# Shaping a nanobody against an archaeal DUF115 protein

The target was a DUF115 domain-containing protein from Archaea.

Target sequence: MIFNKTKFGKIWIDQNKYKHDIYLYPDGTIEKRDKSHSPRIGGHRSLSEWEINKILEQNPEIVIIGMGQSGVLPFTEKVEEILDKLDNRDDIEVIKGNTPDILDKTNNALTSGKKVAGIFHTTC

Starting nanobody, numbered sequentially along the chain: EVQLVESGGGLVQPGGSLTLSCAASGFTFSSYKMAWYRQAPGKKRELVAFIRRSGSTLYMDSVKGRFTISRDNAKNSVYLQMNSLRAEDTAVYYCAAARQLFDVASWGQGTLVTVSS

All structures and binding effects here were computed rather than measured, and may be mistaken.

## CDR3 and its surroundings

The first design carried Leu101Tyr in the nanobody's CDR3, and predicted binding was reduced. Leucine had rested against target Ile62 and Glu93, whereas the tyrosine variant could not be placed reliably. The site may have lacked room for a larger, more polar ring, and the starting nanobody remained the parent sequence.

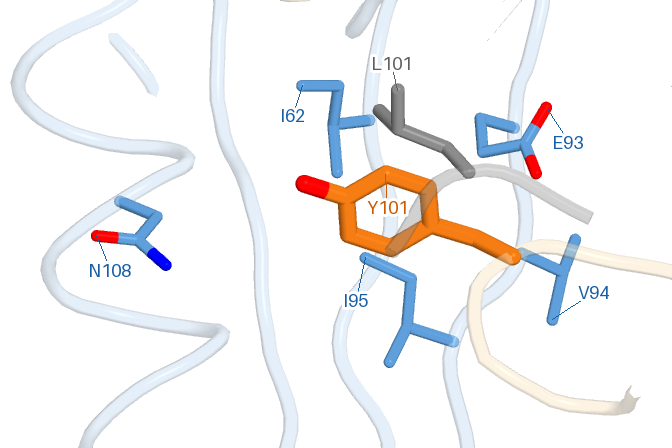
Leu101Tyr, with the old side chain in gray, the new one in orange, and target residues including Ile62, Glu93 and Ile95 in blue. Dashes in these pictures mark polar contacts in a single prediction; the discussion ignores those that don't recur across predictions.

Ala105Asp was predicted to be beneficial and entered the parent sequence. Neither side chain made a lasting contact with the target. Elsewhere, however, binder Lys33 and Arg53 gained salt bridges to target Asp87, and binder Gln100 gained a hydrogen bond to the backbone of target Lys96. The effect was probably indirect, perhaps through the conformation of CDR3.

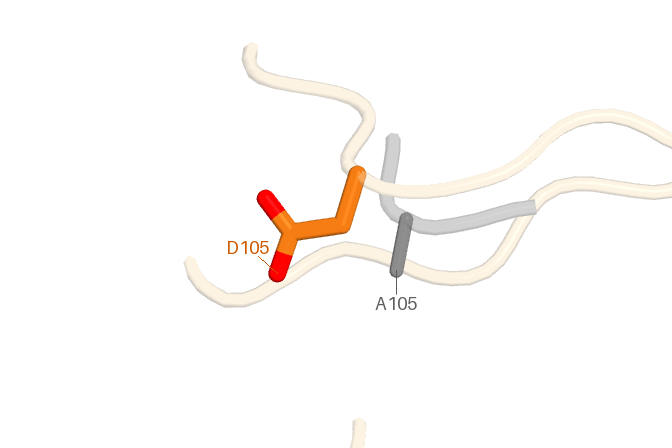
Ala105Asp, with no target residue close enough to be drawn.

## The acidic patch facing CDR1 and CDR2

Lys33Val, in CDR1, was expected to reduce affinity sharply. The lysine had formed salt bridges with target Asp87 and Glu93, and no dependable complex emerged without it. Valine is short and uncharged, so it presumably could not serve either carboxylate.

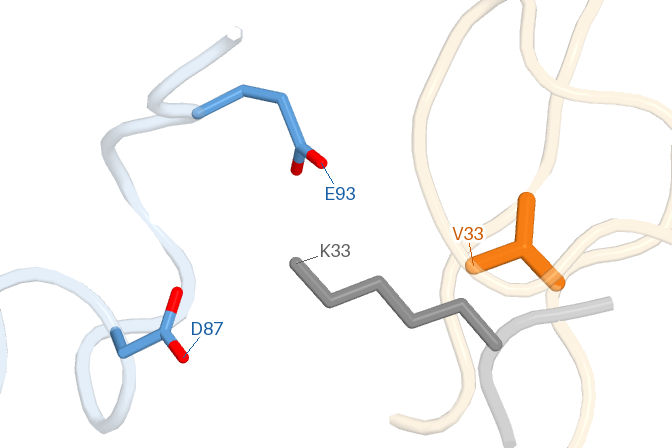
Lys33Val beside target Asp87 and Glu93.

In CDR2, Arg52Met was predicted to diminish binding. The arginine had lain against target Asp90, hydrogen-bonded to its backbone and formed a salt bridge with target Glu93. With methionine, the nanobody's placement was uncertain. Methionine offers a long, flexible chain but no charge or hydrogen-bond donors, which suggested that the guanidinium group mattered. Both Lys33 and Arg52 were retained.

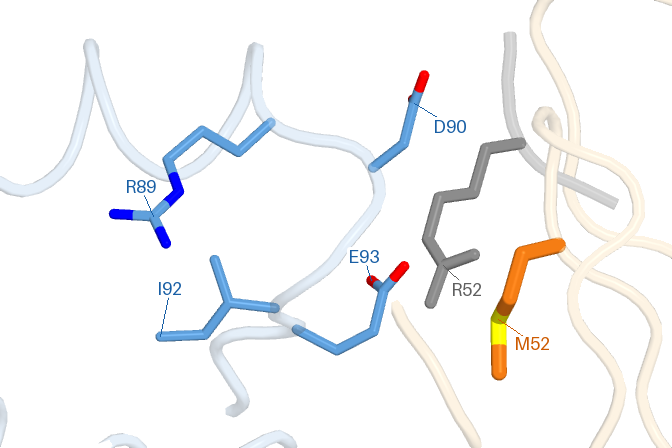
Arg52Met with target Arg89, Asp90, Ile92 and Glu93.

## The helix and strand surface and the CDR2 edge

Phe102Val was predicted to be strongly deleterious and was set aside. The binder's phenylalanine had spanned target Ile95, on a strand, and the helical residues Lys105, Asn108 and Ala109. The valine design had no well-defined binding mode, plausibly because a small branched side chain could not cover this surface.

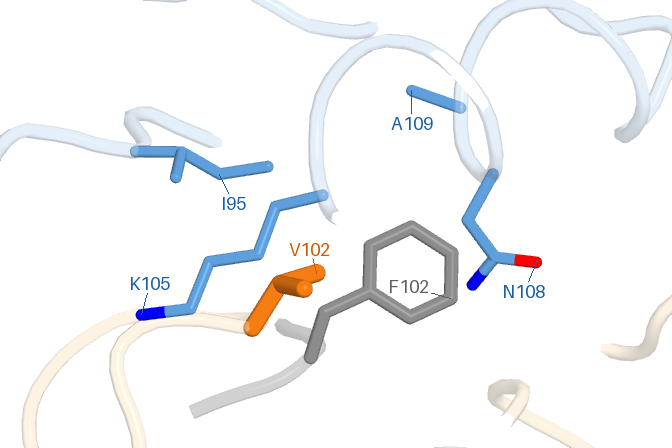
Phe102Val among target Ile95, Lys105, Asn108 and Ala109.

The next design combined Ser54Arg with Asp103Trp, and predicted binding was improved. At binder position 54, serine's hydrogen bond to target Asp90 gave way to one from arginine to target Asn88. Binder Asp103 had touched target Lys105 and formed a salt bridge with it. Tryptophan gave up that charge pair but spread across target Ile95, Gly97, Asp101, Ile102 and Lys105, while binder Phe102 lost contact with Ile95. Burying a broad indole ring can outweigh an exposed salt bridge, but neither substitution was tested alone, so the gain could not be assigned to either. Both joined the parent sequence.

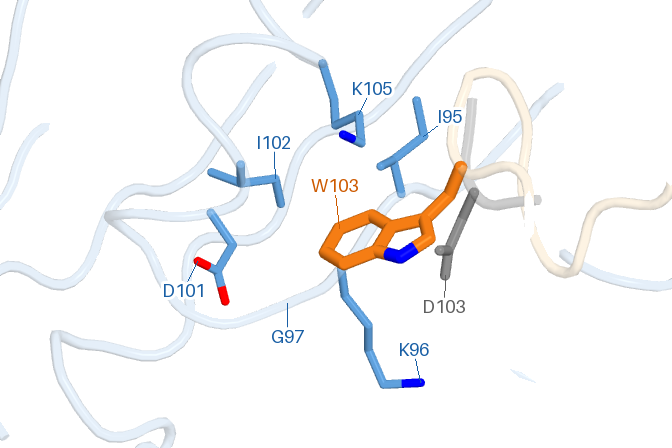
Asp103Trp with target Ile95, Gly97, Asp101, Ile102 and Lys105.

Leu101Tyr was tried again in this background, where it was expected to reduce affinity greatly. Leucine now touched target Ile95 as well as Ile62 and Glu93, and tyrosine again gave no trustworthy arrangement. The two results suggested that a compact aliphatic side chain suited these isoleucines better than a phenol did. Leucine stayed.

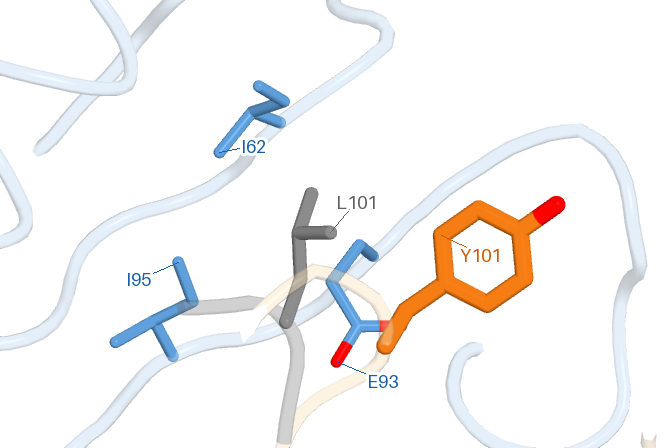
Leu101Tyr next to target Ile62, Glu93 and Ile95.

With Phe102Ile, predicted binding was markedly reduced, and the parent sequence was kept. The phenyl ring had lain along target Lys105, Asn108 and Ala109, but the isoleucine variant could not be positioned with confidence. Since isoleucine and valine are both nonpolar, hydrophobicity alone seemed insufficient here. The reach and flat face of the ring probably counted too.

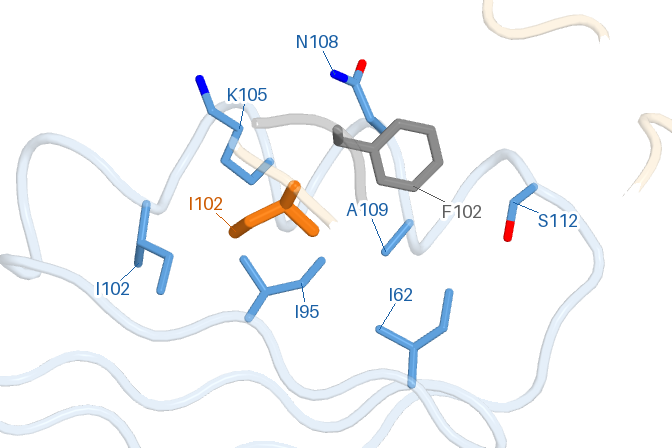
Phe102Ile laid onto the earlier design's pose, near target Ile95, Lys105, Asn108 and Ala109.

## CDR2 along the target's loops

Ser56Lys was predicted to be deleterious and was not kept. Both serine and lysine touched target Asp90, but the added positive charge produced no salt bridge there. Binder Arg52 gained hydrogen bonds to the backbones of target Asp87 and Arg89, while binder Lys33 lost its salt bridge to target Glu93. The long side chain may have shifted the polar network at a net cost.

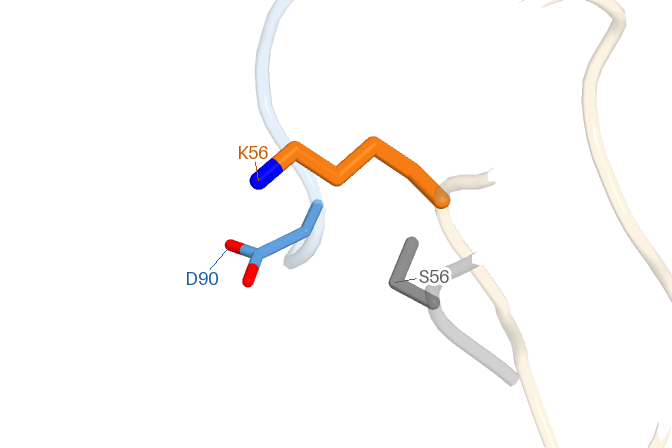
Ser56Lys beside target Asp90.

At the neighboring position, Thr57Pro was expected to enhance affinity, and it was carried forward. Neither threonine nor proline engaged the target steadily, but binder Tyr59 gained a backbone hydrogen bond to target Lys114. Proline restricts backbone rotation and may have held this stretch of CDR2 in a shape suited to that bond.

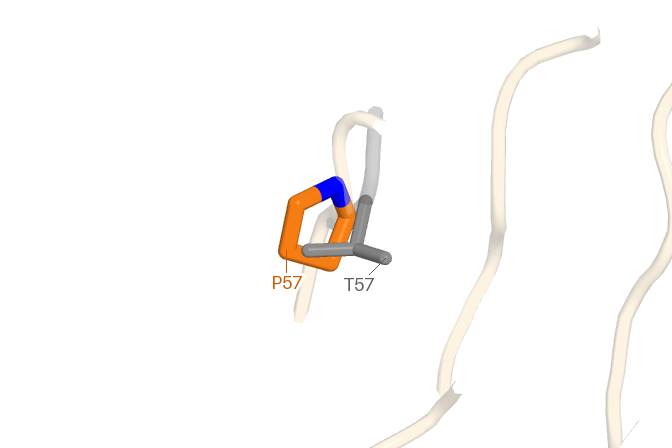
Thr57Pro, with no target residue near enough to appear.

Arg52Gly was predicted to diminish binding substantially. Glycine only grazed target Asp90, and arginine's hydrogen bond to that residue and its salt bridge to target Glu93 were gone. Binder Ser56 picked up a backbone hydrogen bond to Asp90, but binder Lys33 and Tyr59 lost their links to target Asp87 and Lys114, respectively. Together with the methionine result, this suggested that the charged tip of Arg52 helped seat the nanobody. The arginine was kept.

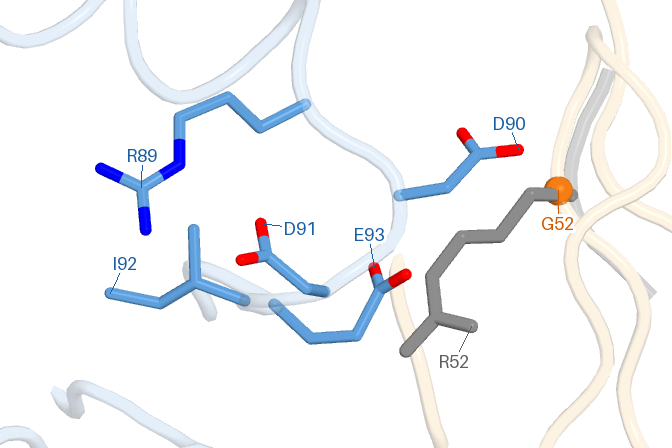
Arg52Gly against the target stretch from Arg89 to Glu93.

## Around the strand from Glu93 to Gly97

Predicted binding was greatly reduced by Gln100Arg. The binder's glutamine had leaned on target Ile95 and hydrogen-bonded to the backbone of target Lys96, whereas arginine yielded no convincing complex. A neutral amide suits an exposed strand backbone, and a longer, positive side chain may have fitted poorly so near a target lysine.

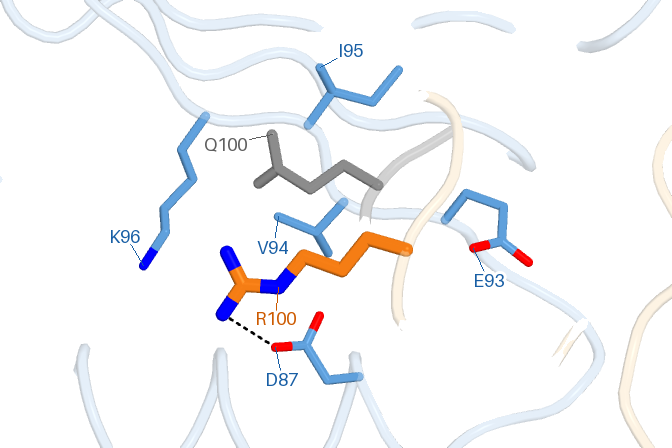
Gln100Arg with target Asp87 and the strand from Glu93 to Lys96.

Phe50Asn was predicted to be highly deleterious. The binder's ring had pressed against target Glu93, and the orientation of the asparagine variant was unresolved. The ring may have supported and partly shielded the glutamate as it paired with binder Lys33 and Arg52, a role that a small polar residue would struggle to fill. The parent sequence kept both Gln100 and Phe50.

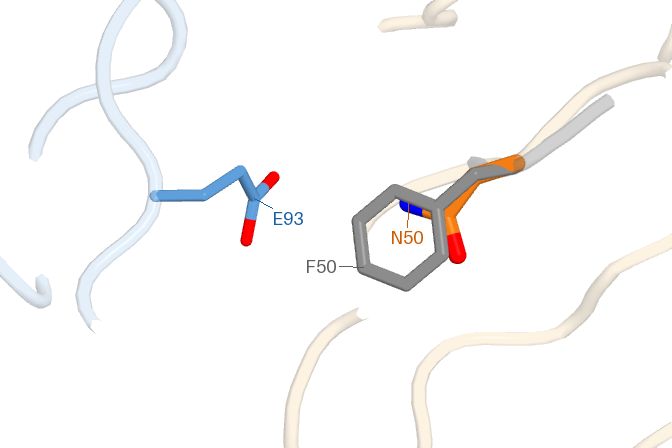
Phe50Asn beside target Glu93.

Ala98Glu, in CDR3, was predicted to boost binding and was adopted. Neither residue held a steady contact with the target. Binder Lys64 no longer sat close to the like charge of target Lys114, and binder Phe102 lost contact with target Lys105. Relief of repulsion may have helped, although the contacts did not show how the glutamate would cause it.

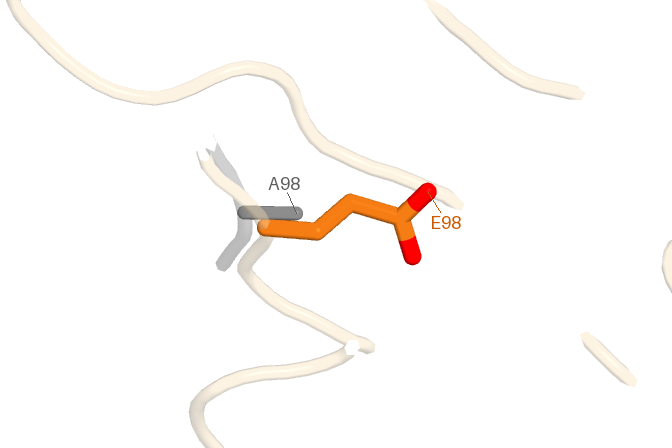
Ala98Glu, with no target residue within drawing distance.

## The loops at Asp90 and Lys114 and the adjoining helix

Together, Ser56Glu and Leu58Trp were expected to reduce affinity severely, and neither was retained. Binder Ser56 had touched target Asp90, and Leu58 had rested on target Lys114, but the double variant had no reliable placement. Glutamate might have repelled the aspartate, or tryptophan might have crowded the lysine. This design could not separate the two possibilities.

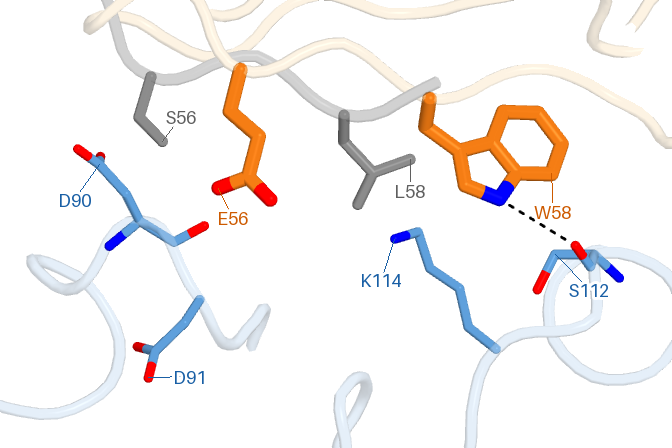
Ser56Glu and Leu58Trp with target Asp90, Asp91, Ser112 and Lys114.

The single substitution Ser56Arg was predicted to diminish binding sharply, so serine stayed. Like serine, arginine touched target Asp90, and it formed no salt bridge there. Binder Arg53 gained a hydrogen bond to the backbone of target Asp87, and binder Phe102 regained contact with target Lys105, so the contacts did not explain the loss. Every replacement tried at position 56 was longer and charged, hinting at a preference for a small, neutral residue.

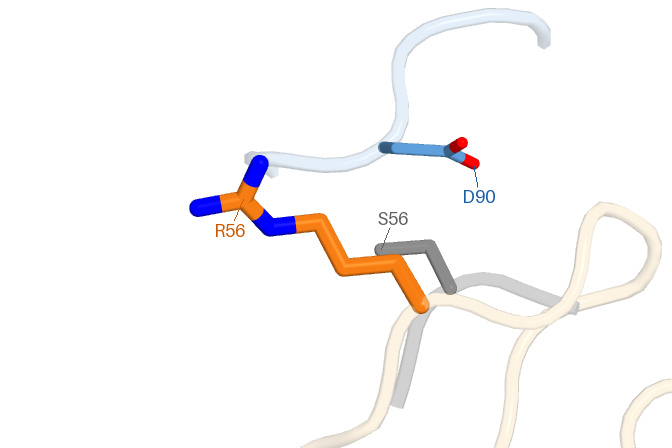
Ser56Arg next to target Asp90.

Phe102Val was revisited in the updated parent sequence, and predicted binding was again much reduced. Although the phenylalanine now touched only target Asn108 and Ala109, the valine design still lacked a credible binding mode. The ring apparently mattered more than its narrowed footprint implied, and it was retained.

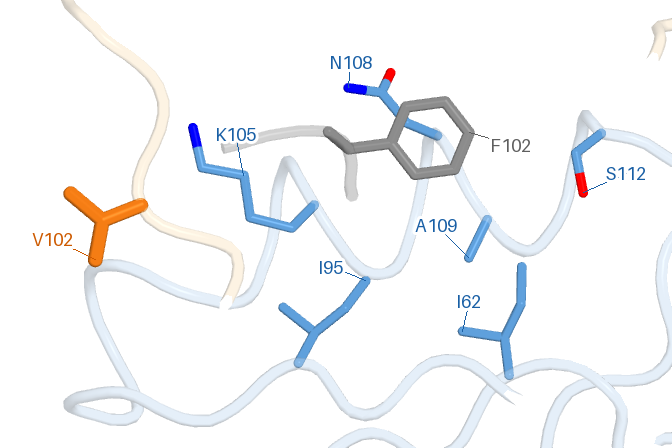
Phe102Val laid onto the earlier design's pose, near target Lys105, Asn108, Ala109 and Ser112.

## The whole interface

The best design combined Ser54Arg, Thr57Pro, Ala98Glu, Asp103Trp and Ala105Asp. Its predicted binding was greatly improved over that of the starting nanobody, and its interface was modelled with confidence.

Final sequence: EVQLVESGGGLVQPGGSLTLSCAASGFTFSSYKMAWYRQAPGKKRELVAFIRRRGSPLYMDSVKGRFTISRDNAKNSVYLQMNSLRAEDTAVYYCAAERQLFWVDSWGQGTLVTVSS

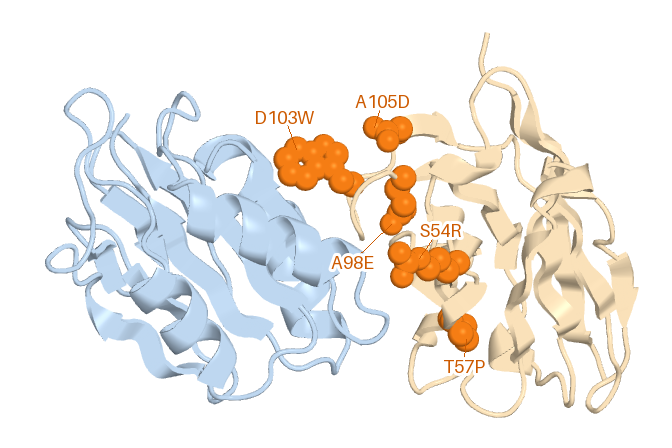
The final complex, with the target in pale blue, the binder in pale orange and the side chains that differ from the start as orange spheres.

Against the target's acidic patch of Asp87, Asp90 and Glu93, the predictions favored long, basic side chains at specific binder positions. Lys33, Arg52 and Arg53 supplied the salt bridges, the Phe50 ring lay against Glu93, and Arg54 reached the backbone of target Asn88. Nearby, they favored a small serine at 56, while binder Leu58 and Tyr59 met target Lys114.

Across the target's strands and helices, they favored a close fit from CDR3: a neutral amide at 100, leucine at 101 and an aromatic ring at 102. Tryptophan at 103 added broad coverage, though it was assessed only alongside Arg54. Binder Pro57, Glu98 and Asp105 were favored without steady target contacts, so positions behind the interface also deserved attention.

The predictions disfavored removing the positive charge at binder position 33 or 52, replacing the ring at 50 or 102 with a smaller side chain, and placing arginine at 100 or tyrosine at 101. They also disfavored long, charged residues at 56, even when their charge was opposite to that of the neighboring target aspartate.